Designing a nanobody against a DUF1273 family protein

The target is a DUF1273 family protein, or possibly one domain of it, from Candidatus Faecivivens. Its sequence is: MPAPFDQSRKARSACFTGHRPRMLTNCRLDDLRLDLHIAIQEAVDAGYQYFYCGMAMGSDIIAGELVLALREQFPEIKLICVAPFDAQTDGWPEEWRQRYYRLRDAADEKVSLMPVRFSEGYLVRNRYMVDHSSLLIGVYNGTPWGGTAYTVRYARSQGLKIRLITPAAYRK

The binder is a 116-residue nanobody, numbered sequentially along its chain rather than by an antibody scheme. It starts as: QVQLQESGGGLVQAGGSLRLSCAASGNTVSPDIMGWYRQAPGKEREFVAGIDDTETYYADSVKGRFTISRDNAKNTVYLQMNSLKPEDTAVYYCAAYLFSDDEDYWGQGTQVTVSS

Co-folded model of the target and the binder:
Amino acid sequence: MPAPFDQSRKARSACFTGHRPRMLTNCRLDDLRLDLHIAIQEAVDAGYQYFYCGMAMGSDIIAGELVLALREQFPEIKLICVAPFDAQTDGWPEEWRQRYYRLRDAADEKVSLMPVRFSEGYLVRNRYMVDHSSLLIGVYNGTPWGGTAYTVRYARSQGLKIRLITPAAYRK
Amino acid sequence: QVQLQESGGGLVQAGGSLRLSCAASGNTVSPDIMGWYRQAPGKEREFVAGIDDTETYYADSVKGRFTISRDNAKNTVYLQMNSLKPEDTAVYYCAAYLFSDDEDYWGQGTQVTVSS
Repeated sequence: MPAPFDQSRKARSACFTGHRPRMLTNCRLDDLRLDLHIAIQEAVDAGYQYFYCGMAMGSDIIAGELVLALREQFPEIKLICVAPFDAQTDGWPEEWRQRYYRLRDAADEKVSLMPVRFSEGYLVRNRYMVDHSSLLIGVYNGTPWGGTAYTVRYARSQGLKIRLITPAAYRK
Repeated sequence: QVQLQESGGGLVQAGGSLRLSCAASGNTVSPDIMGWYRQAPGKEREFVAGIDDTETYYADSVKGRFTISRDNAKNTVYLQMNSLKPEDTAVYYCAAYLFSDDEDYWGQGTQVTVSS
């Protein structure tokens, strides 16, 4: 019955999910940043204080950077970075690797679930963040495919509030 | 690394049926999600159907006509396409997603042509 997590913190925690760069090629990233900023500000205004970020390339890193920027104005909000394993950035373009480490180093809390890669690493990381949160902020095109779609469905099954951002290229 | 091989495409009359198959190889672990996309000439690639461990998913345009199924022992996904329409004419691509890689994998595609 009771979750193993701090219920009072969970009620004020949000987590991010969203498309990687390969799914955002038709999107203006400035528009995405604005939409994420609005969603994060809404959560801050509603009393959310803890923001869980998986630090994946694309939506996650952008969202984490926005949390850091907002933390300058709202020092009570915290960024919690969750990696599935230590080698998450192997093979990444240098720009994204640099942003990853800046984000992680500035975070209020850092979690690496395992020291080495394992077959369910990204799944376990995503569930960890959802299990610690009561709000999911997701950048999602609506197609029931891939890790983002799975995380949204999992969050719904766990009773989280869902705030979805549909990138402009997919709206019609 | 996952390789996907489609089969079963061809020419069929409207109202007919066709069954596509896609075998996954190159990995000892079954893909977490398998499915089908399609691309008609001059159009963007679109989602058709998907299957994971618990559920199946369909595009609205194919619901009730197409059925996706999976044989985990063979690492193979099937698409049964019934009541085919000329609008279903496209190259059909098998797709797989693995949480271990956080990556999508694609087959080479198989042509389905539905004549009126």

The site on the target includes a loop from Thr143 to Gly146, helical residues Tyr122, Leu123, Gly147 and Tyr150, and arginines at 20, 22, 127 and 153. All structures here are computed, and every effect comes from comparing predicted interfaces, not from measurement. Replacements are always in the binder, and each round builds on the running best.

Round 1 tries p.Phe99Met in CDR3, where the ring rests against target Leu123, Gly147 and Tyr150. The variant is predicted to lose a great deal of affinity. No reliable complex emerges, so the starting design may depend on that ring to settle into place.

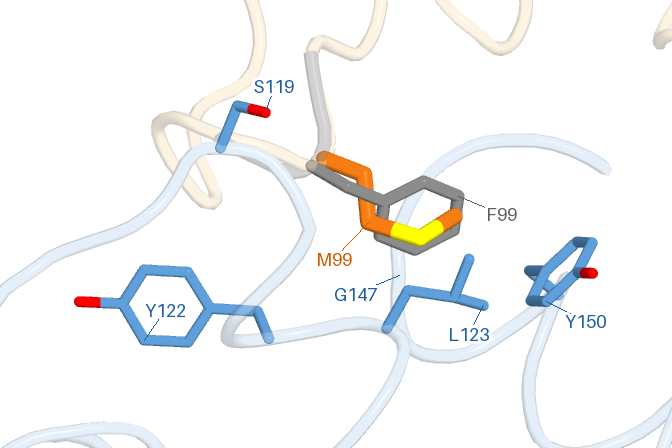
The p.Phe99Met site near target Leu123, Gly147 and Tyr150, with the old side chain gray, the new one orange and target residues blue. Here and below, any dashes link polar atoms that lie close in one sampled model; the text follows the consensus of the predictions, so the two can differ.

Round 2 combines p.Ala96Pro, p.Phe99Thr and p.Ser100Asp in CDR3. Alongside Phe99, Ala96 grazes target Trp145, and Ser100 shares a backbone hydrogen bond with target Ser119. Set against the running best, the variant's predicted binding is inferior. The binder shifts: Thr99 meets target Tyr122, Asp100 hydrogen-bonds to target Arg20 and Arg22, and framework Phe47 leaves target Thr143 and Pro144. The new contacts apparently fail to repay the lost packing.

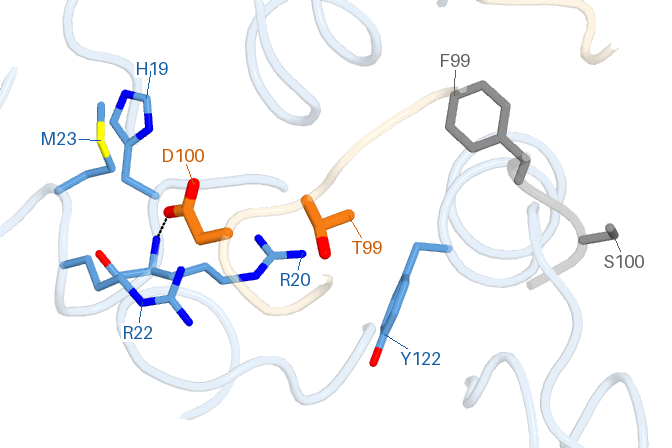
The p.Phe99Thr and p.Ser100Asp sites near target Arg20, Arg22 and Tyr122, with the old binder laid onto the new pose.

Round 3 brings p.Asp52Ala in CDR2, with p.Tyr97Leu and p.Asp102Lys in CDR3. Asp52 and Asp102 form salt bridges with target Arg153 and Arg20 respectively, while Tyr97 covers target Trp145 to Gly147. The model suggests this leaves affinity far lower, and it cannot place the binder with confidence. Removing two acids and adding a lysine probably suits these arginines badly, though no one replacement can be blamed.

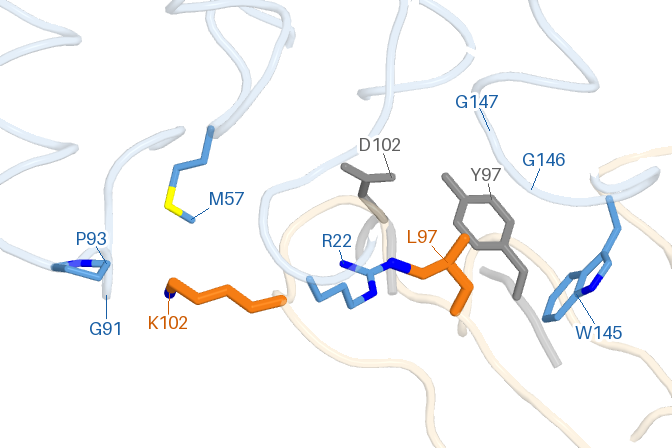
The p.Tyr97Leu and p.Asp102Lys sites near target Arg22, Trp145, Gly146 and Gly147.

Round 4 tests p.Ala95Leu, at a CDR3 residue touching target Trp145. The variant is expected to keep about the affinity of the running best. Leucine touches the same tryptophan, suggesting room for more bulk but little reward. Binder Asp53 picks up target Arg127 and Tyr150, but the starting design stays on.

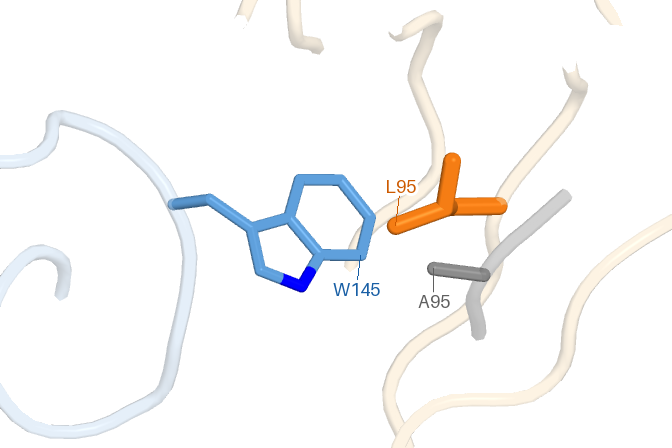
The p.Ala95Leu site beside target Trp145.

Round 5 pairs p.Asp52Tyr with p.Asp102Lys, changing the partners of target Arg153 and Arg20. Predicted binding is far inferior to that of the running best. There is no dependable pose to inspect, but lost charge pairing is again a plausible cause.

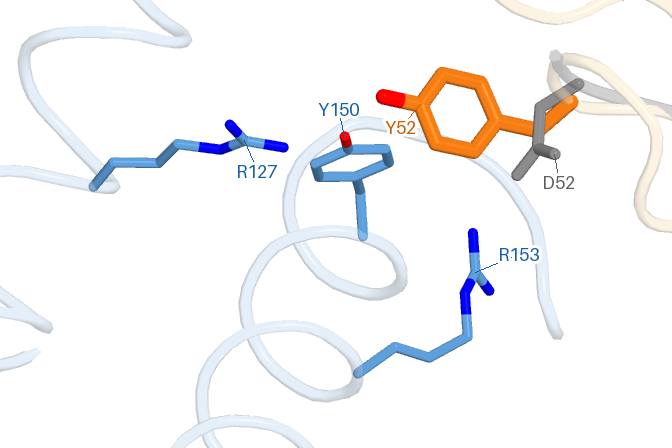
The p.Asp52Tyr site near target Arg127, Tyr150 and Arg153, with the variant laid onto the earlier pose.

Round 6 tries p.Ser100Gly and p.Asp101Gly, at residues that hold target Ser119 and brush target Tyr122 respectively. Modelled affinity ends up much lower, with no convincing complex. Adjacent glycines may make CDR3 too floppy to present its contacts.

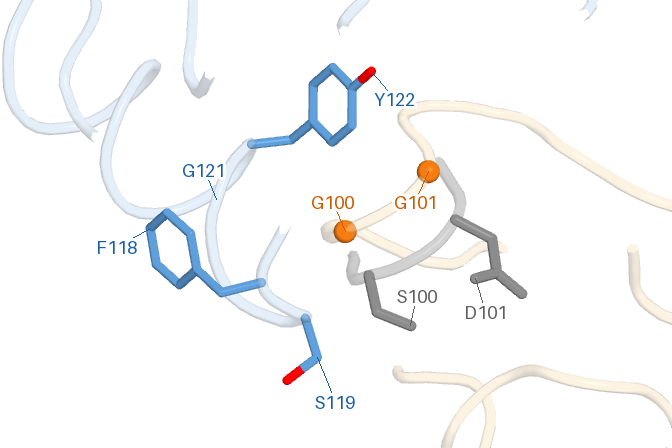
The p.Ser100Gly and p.Asp101Gly sites near target Ser119 and Tyr122.

Round 7 makes p.Thr28Ser in CDR1 and p.Tyr57Phe in CDR2. Thr28 has no lasting target contact, while Tyr57 lies against target Pro144 and Arg153 and hydrogen-bonds to the latter. The variant is predicted to gain affinity and becomes the running best. Phe57 keeps the packing without the hydrogen bond, so the hydroxyl looks dispensable. Ser28 stays out of contact, and the contacts do not explain the gain or assign it to either replacement.

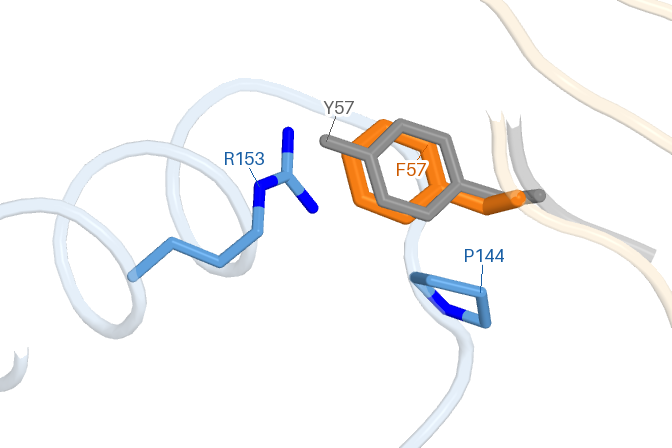
The p.Tyr57Phe site beside target Pro144 and Arg153.

Round 8 combines p.Asp101Ser and p.Asp102Ser. Both aspartates touch target Tyr122, the first only faintly, and Asp102 pairs with target Arg20. Against the new running best, computed binding is inferior. Ser101 has no steady partner, and Ser102 makes only a backbone hydrogen bond to target Arg22. The missing negative charge is a likely reason.

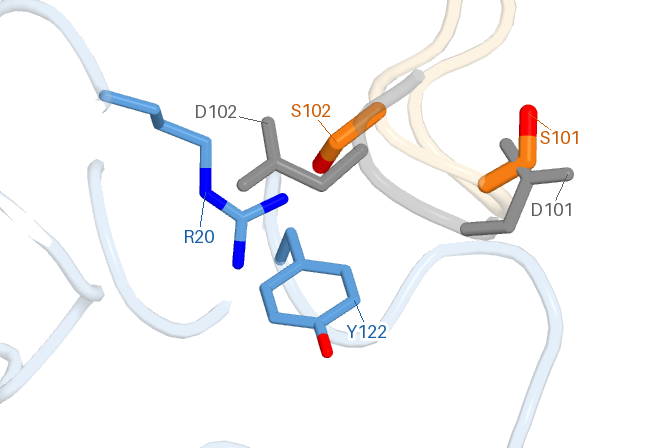
The p.Asp101Ser and p.Asp102Ser sites near target Arg20 and Tyr122.

Round 9 tests p.Asp52Tyr alone, at the salt bridge to target Arg153. The model suggests this leaves affinity far lower, and it finds no trustworthy pose. This replacement is therefore damaging by itself, perhaps through lost charge, added bulk or both.

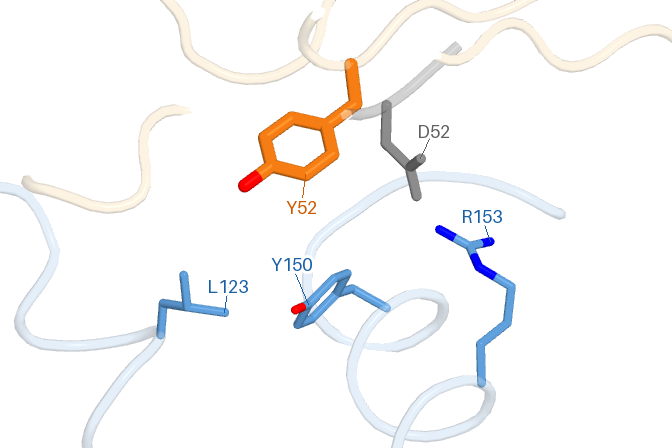
The p.Asp52Tyr site near target Leu123, Tyr150 and Arg153.

Round 10 joins p.Ala95Trp and p.Ser100Arg, where small side chains meet target Trp145 and Ser119 respectively. The variant is expected to lose much of its affinity. Its placement is uncertain. Tryptophan may overfill a space that accepts leucine, or the added arginine may be repelled by the target's own.

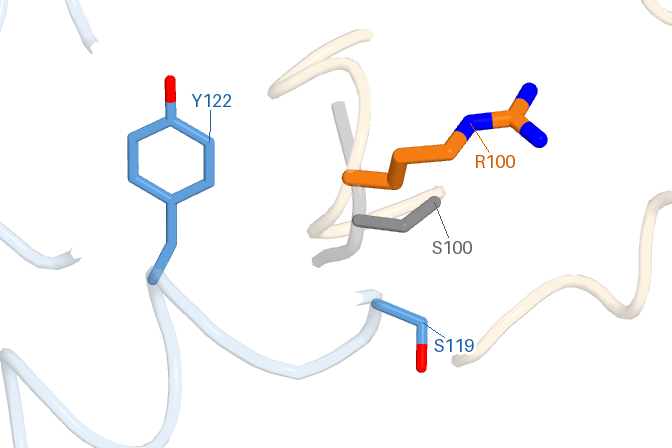
The p.Ser100Arg site near target Ser119 and Tyr122.

Round 11 isolates p.Asp102Ser, at the residue contacting target Arg20 and Tyr122. Compared with the running best, its predicted binding is inferior. Serine still touches both, but the salt bridge becomes an ordinary hydrogen bond, which suggests that the charge itself matters.

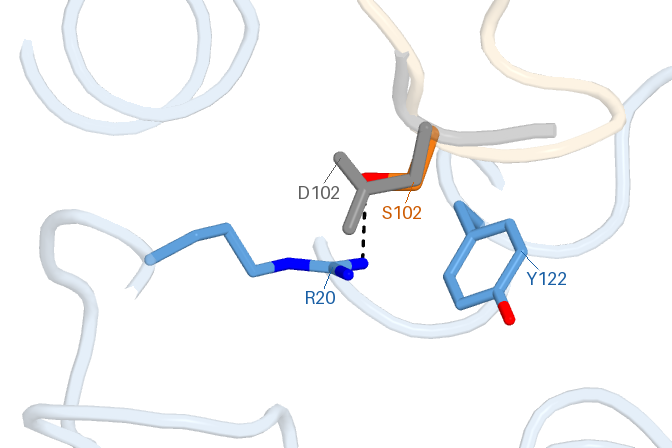
The p.Asp102Ser site beside target Arg20 and Tyr122.

Round 12 tries p.Thr54Leu, at a CDR2 position with no regular target contact. The model puts affinity higher than before, and this becomes the running best. Leu54 nestles against target Tyr150, Arg153 and Tyr154, probably burying nonpolar surface that threonine cannot reach. Binder Asp53 also gains a salt bridge to target Arg127 and a hydrogen bond to Tyr150. Together these seem to outweigh a few losses, including the bridge from binder Asp104 to target Arg22.

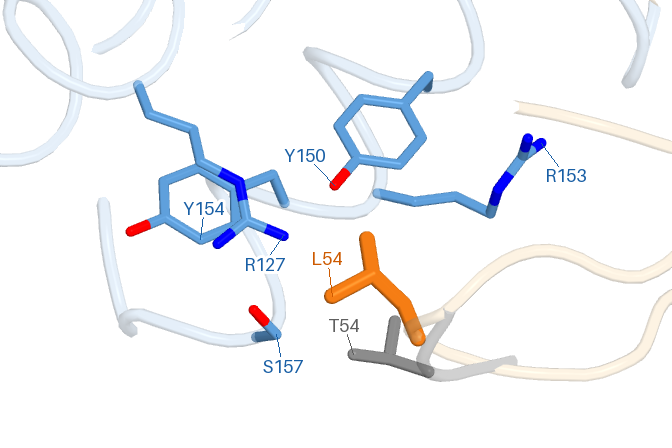
The p.Thr54Leu site near target Tyr150, Arg153 and Tyr154, with the old binder laid onto the new pose.

Round 13 combines p.Thr56Pro in CDR2 with p.Phe99Met and p.Glu103Ser in CDR3. Only Phe99 is in steady contact, with target Tyr122, Leu123, Gly147 and Tyr150. The variant is predicted to gain affinity, and all three replacements carry forward. Met99 keeps those partners except Tyr150, and its backbone hydrogen-bonds to target Arg20, as does that of binder Ser100. Binder Asp102 now forms its salt bridge with target Arg22 instead. Pro56 and Ser103 stay clear of the target but may influence loop shape. Given round 1, methionine's value seems to depend on the surrounding sequence, and no single replacement earns the credit.

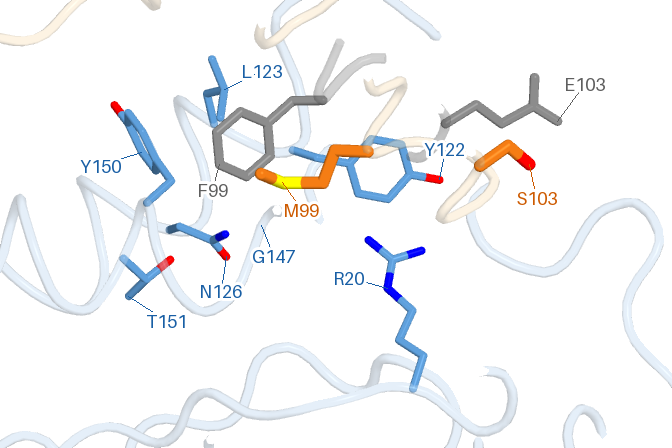
The p.Phe99Met and p.Glu103Ser sites, shown with target Arg20, Tyr122, Leu123, Gly147 and Tyr150.

Round 14 tests p.Asp102Gly, where aspartate touches target Arg20 and pairs with Arg22. Modelled binding proves inferior to that of the running best. Only the backbone hydrogen bond to Arg22 survives here, and neighboring CDR3 contacts fall away. The acid probably helps seat the whole loop.

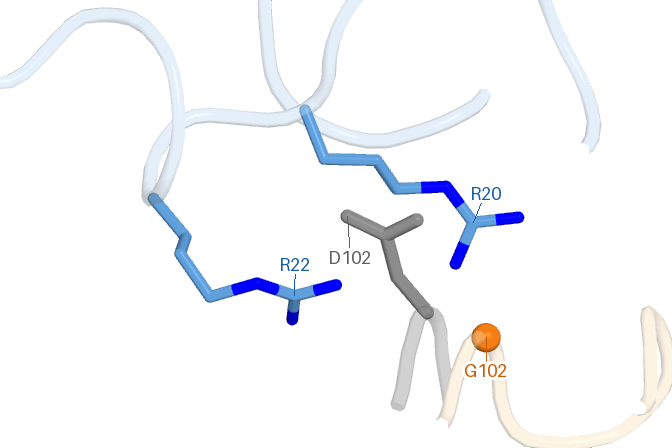
The p.Asp102Gly site beside target Arg20 and Arg22.

Round 15 makes p.Phe57Gln, p.Met99Leu and p.Ser100Ile. Phe57 rests on target Pro144 and Arg153, while Met99 and Ser100 touch target Tyr122 and hydrogen-bond to Arg20 through their backbones. The model suggests this leaves affinity far lower. Gln57 loses Pro144, and both hydrogen bonds disappear, although Leu99 keeps methionine's packing partners and Ile100 reaches target Arg117. Either the missing ring or altered CDR3 geometry could be responsible.

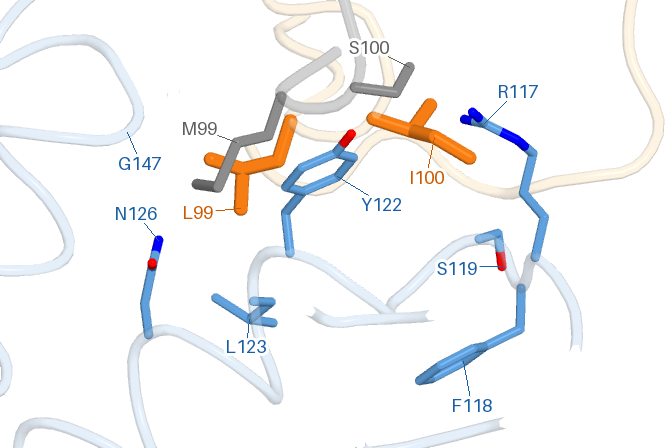
The p.Met99Leu and p.Ser100Ile sites near target Arg117, Tyr122, Leu123 and Gly147.

The overall best comes from round 13 and carries p.Thr28Ser, p.Thr54Leu, p.Thr56Pro, p.Tyr57Phe, p.Phe99Met and p.Glu103Ser. It has a confidently modelled interface and is predicted to bind far better than the start. Its sequence is: QVQLQESGGGLVQAGGSLRLSCAASGNSVSPDIMGWYRQAPGKEREFVAGIDDLEPFYADSVKGRFTISRDNAKNTVYLQMNSLKPEDTAVYYCAAYLMSDDSDYWGQGTQVTVSS

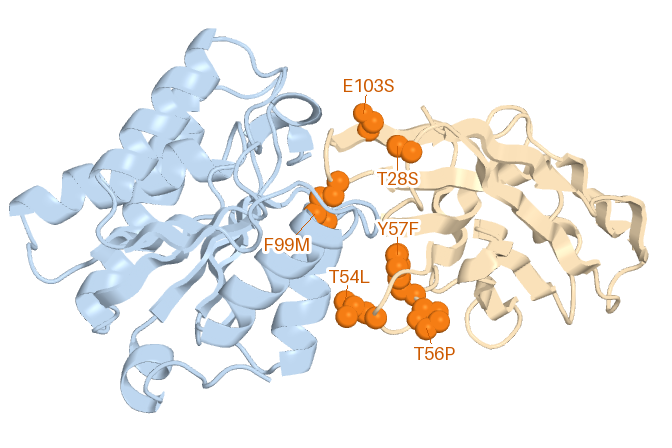
The whole final complex, with the target pale blue, the binder pale orange and side chains that differ from the start as orange spheres.

The predictions favor a binder that surrounds target Trp145 with nonpolar and aromatic side chains, here Ile33, Tyr37, Phe47, Ala95 and Tyr97. They favor leucine at binder position 54 against target Tyr150 and Tyr154, and a ring at 57 over target Pro144. Position 99 wants a sizeable hydrophobic group near target Leu123, with phenylalanine or methionine preferred according to context.

The target's arginines call for acids: binder Asp52 for Arg153, and Asp102 for Arg20 or Arg22. Binder Asp53 and Asp104 add bridges to target Arg127 and Arg22, though neither is tested by replacement. The changes to avoid are tyrosine at binder position 52 and loss of the acid at 102. Adding positive charge to CDR3 or replacing binder Ser100 also fares poorly in the predictions, although both are tried only alongside other replacements.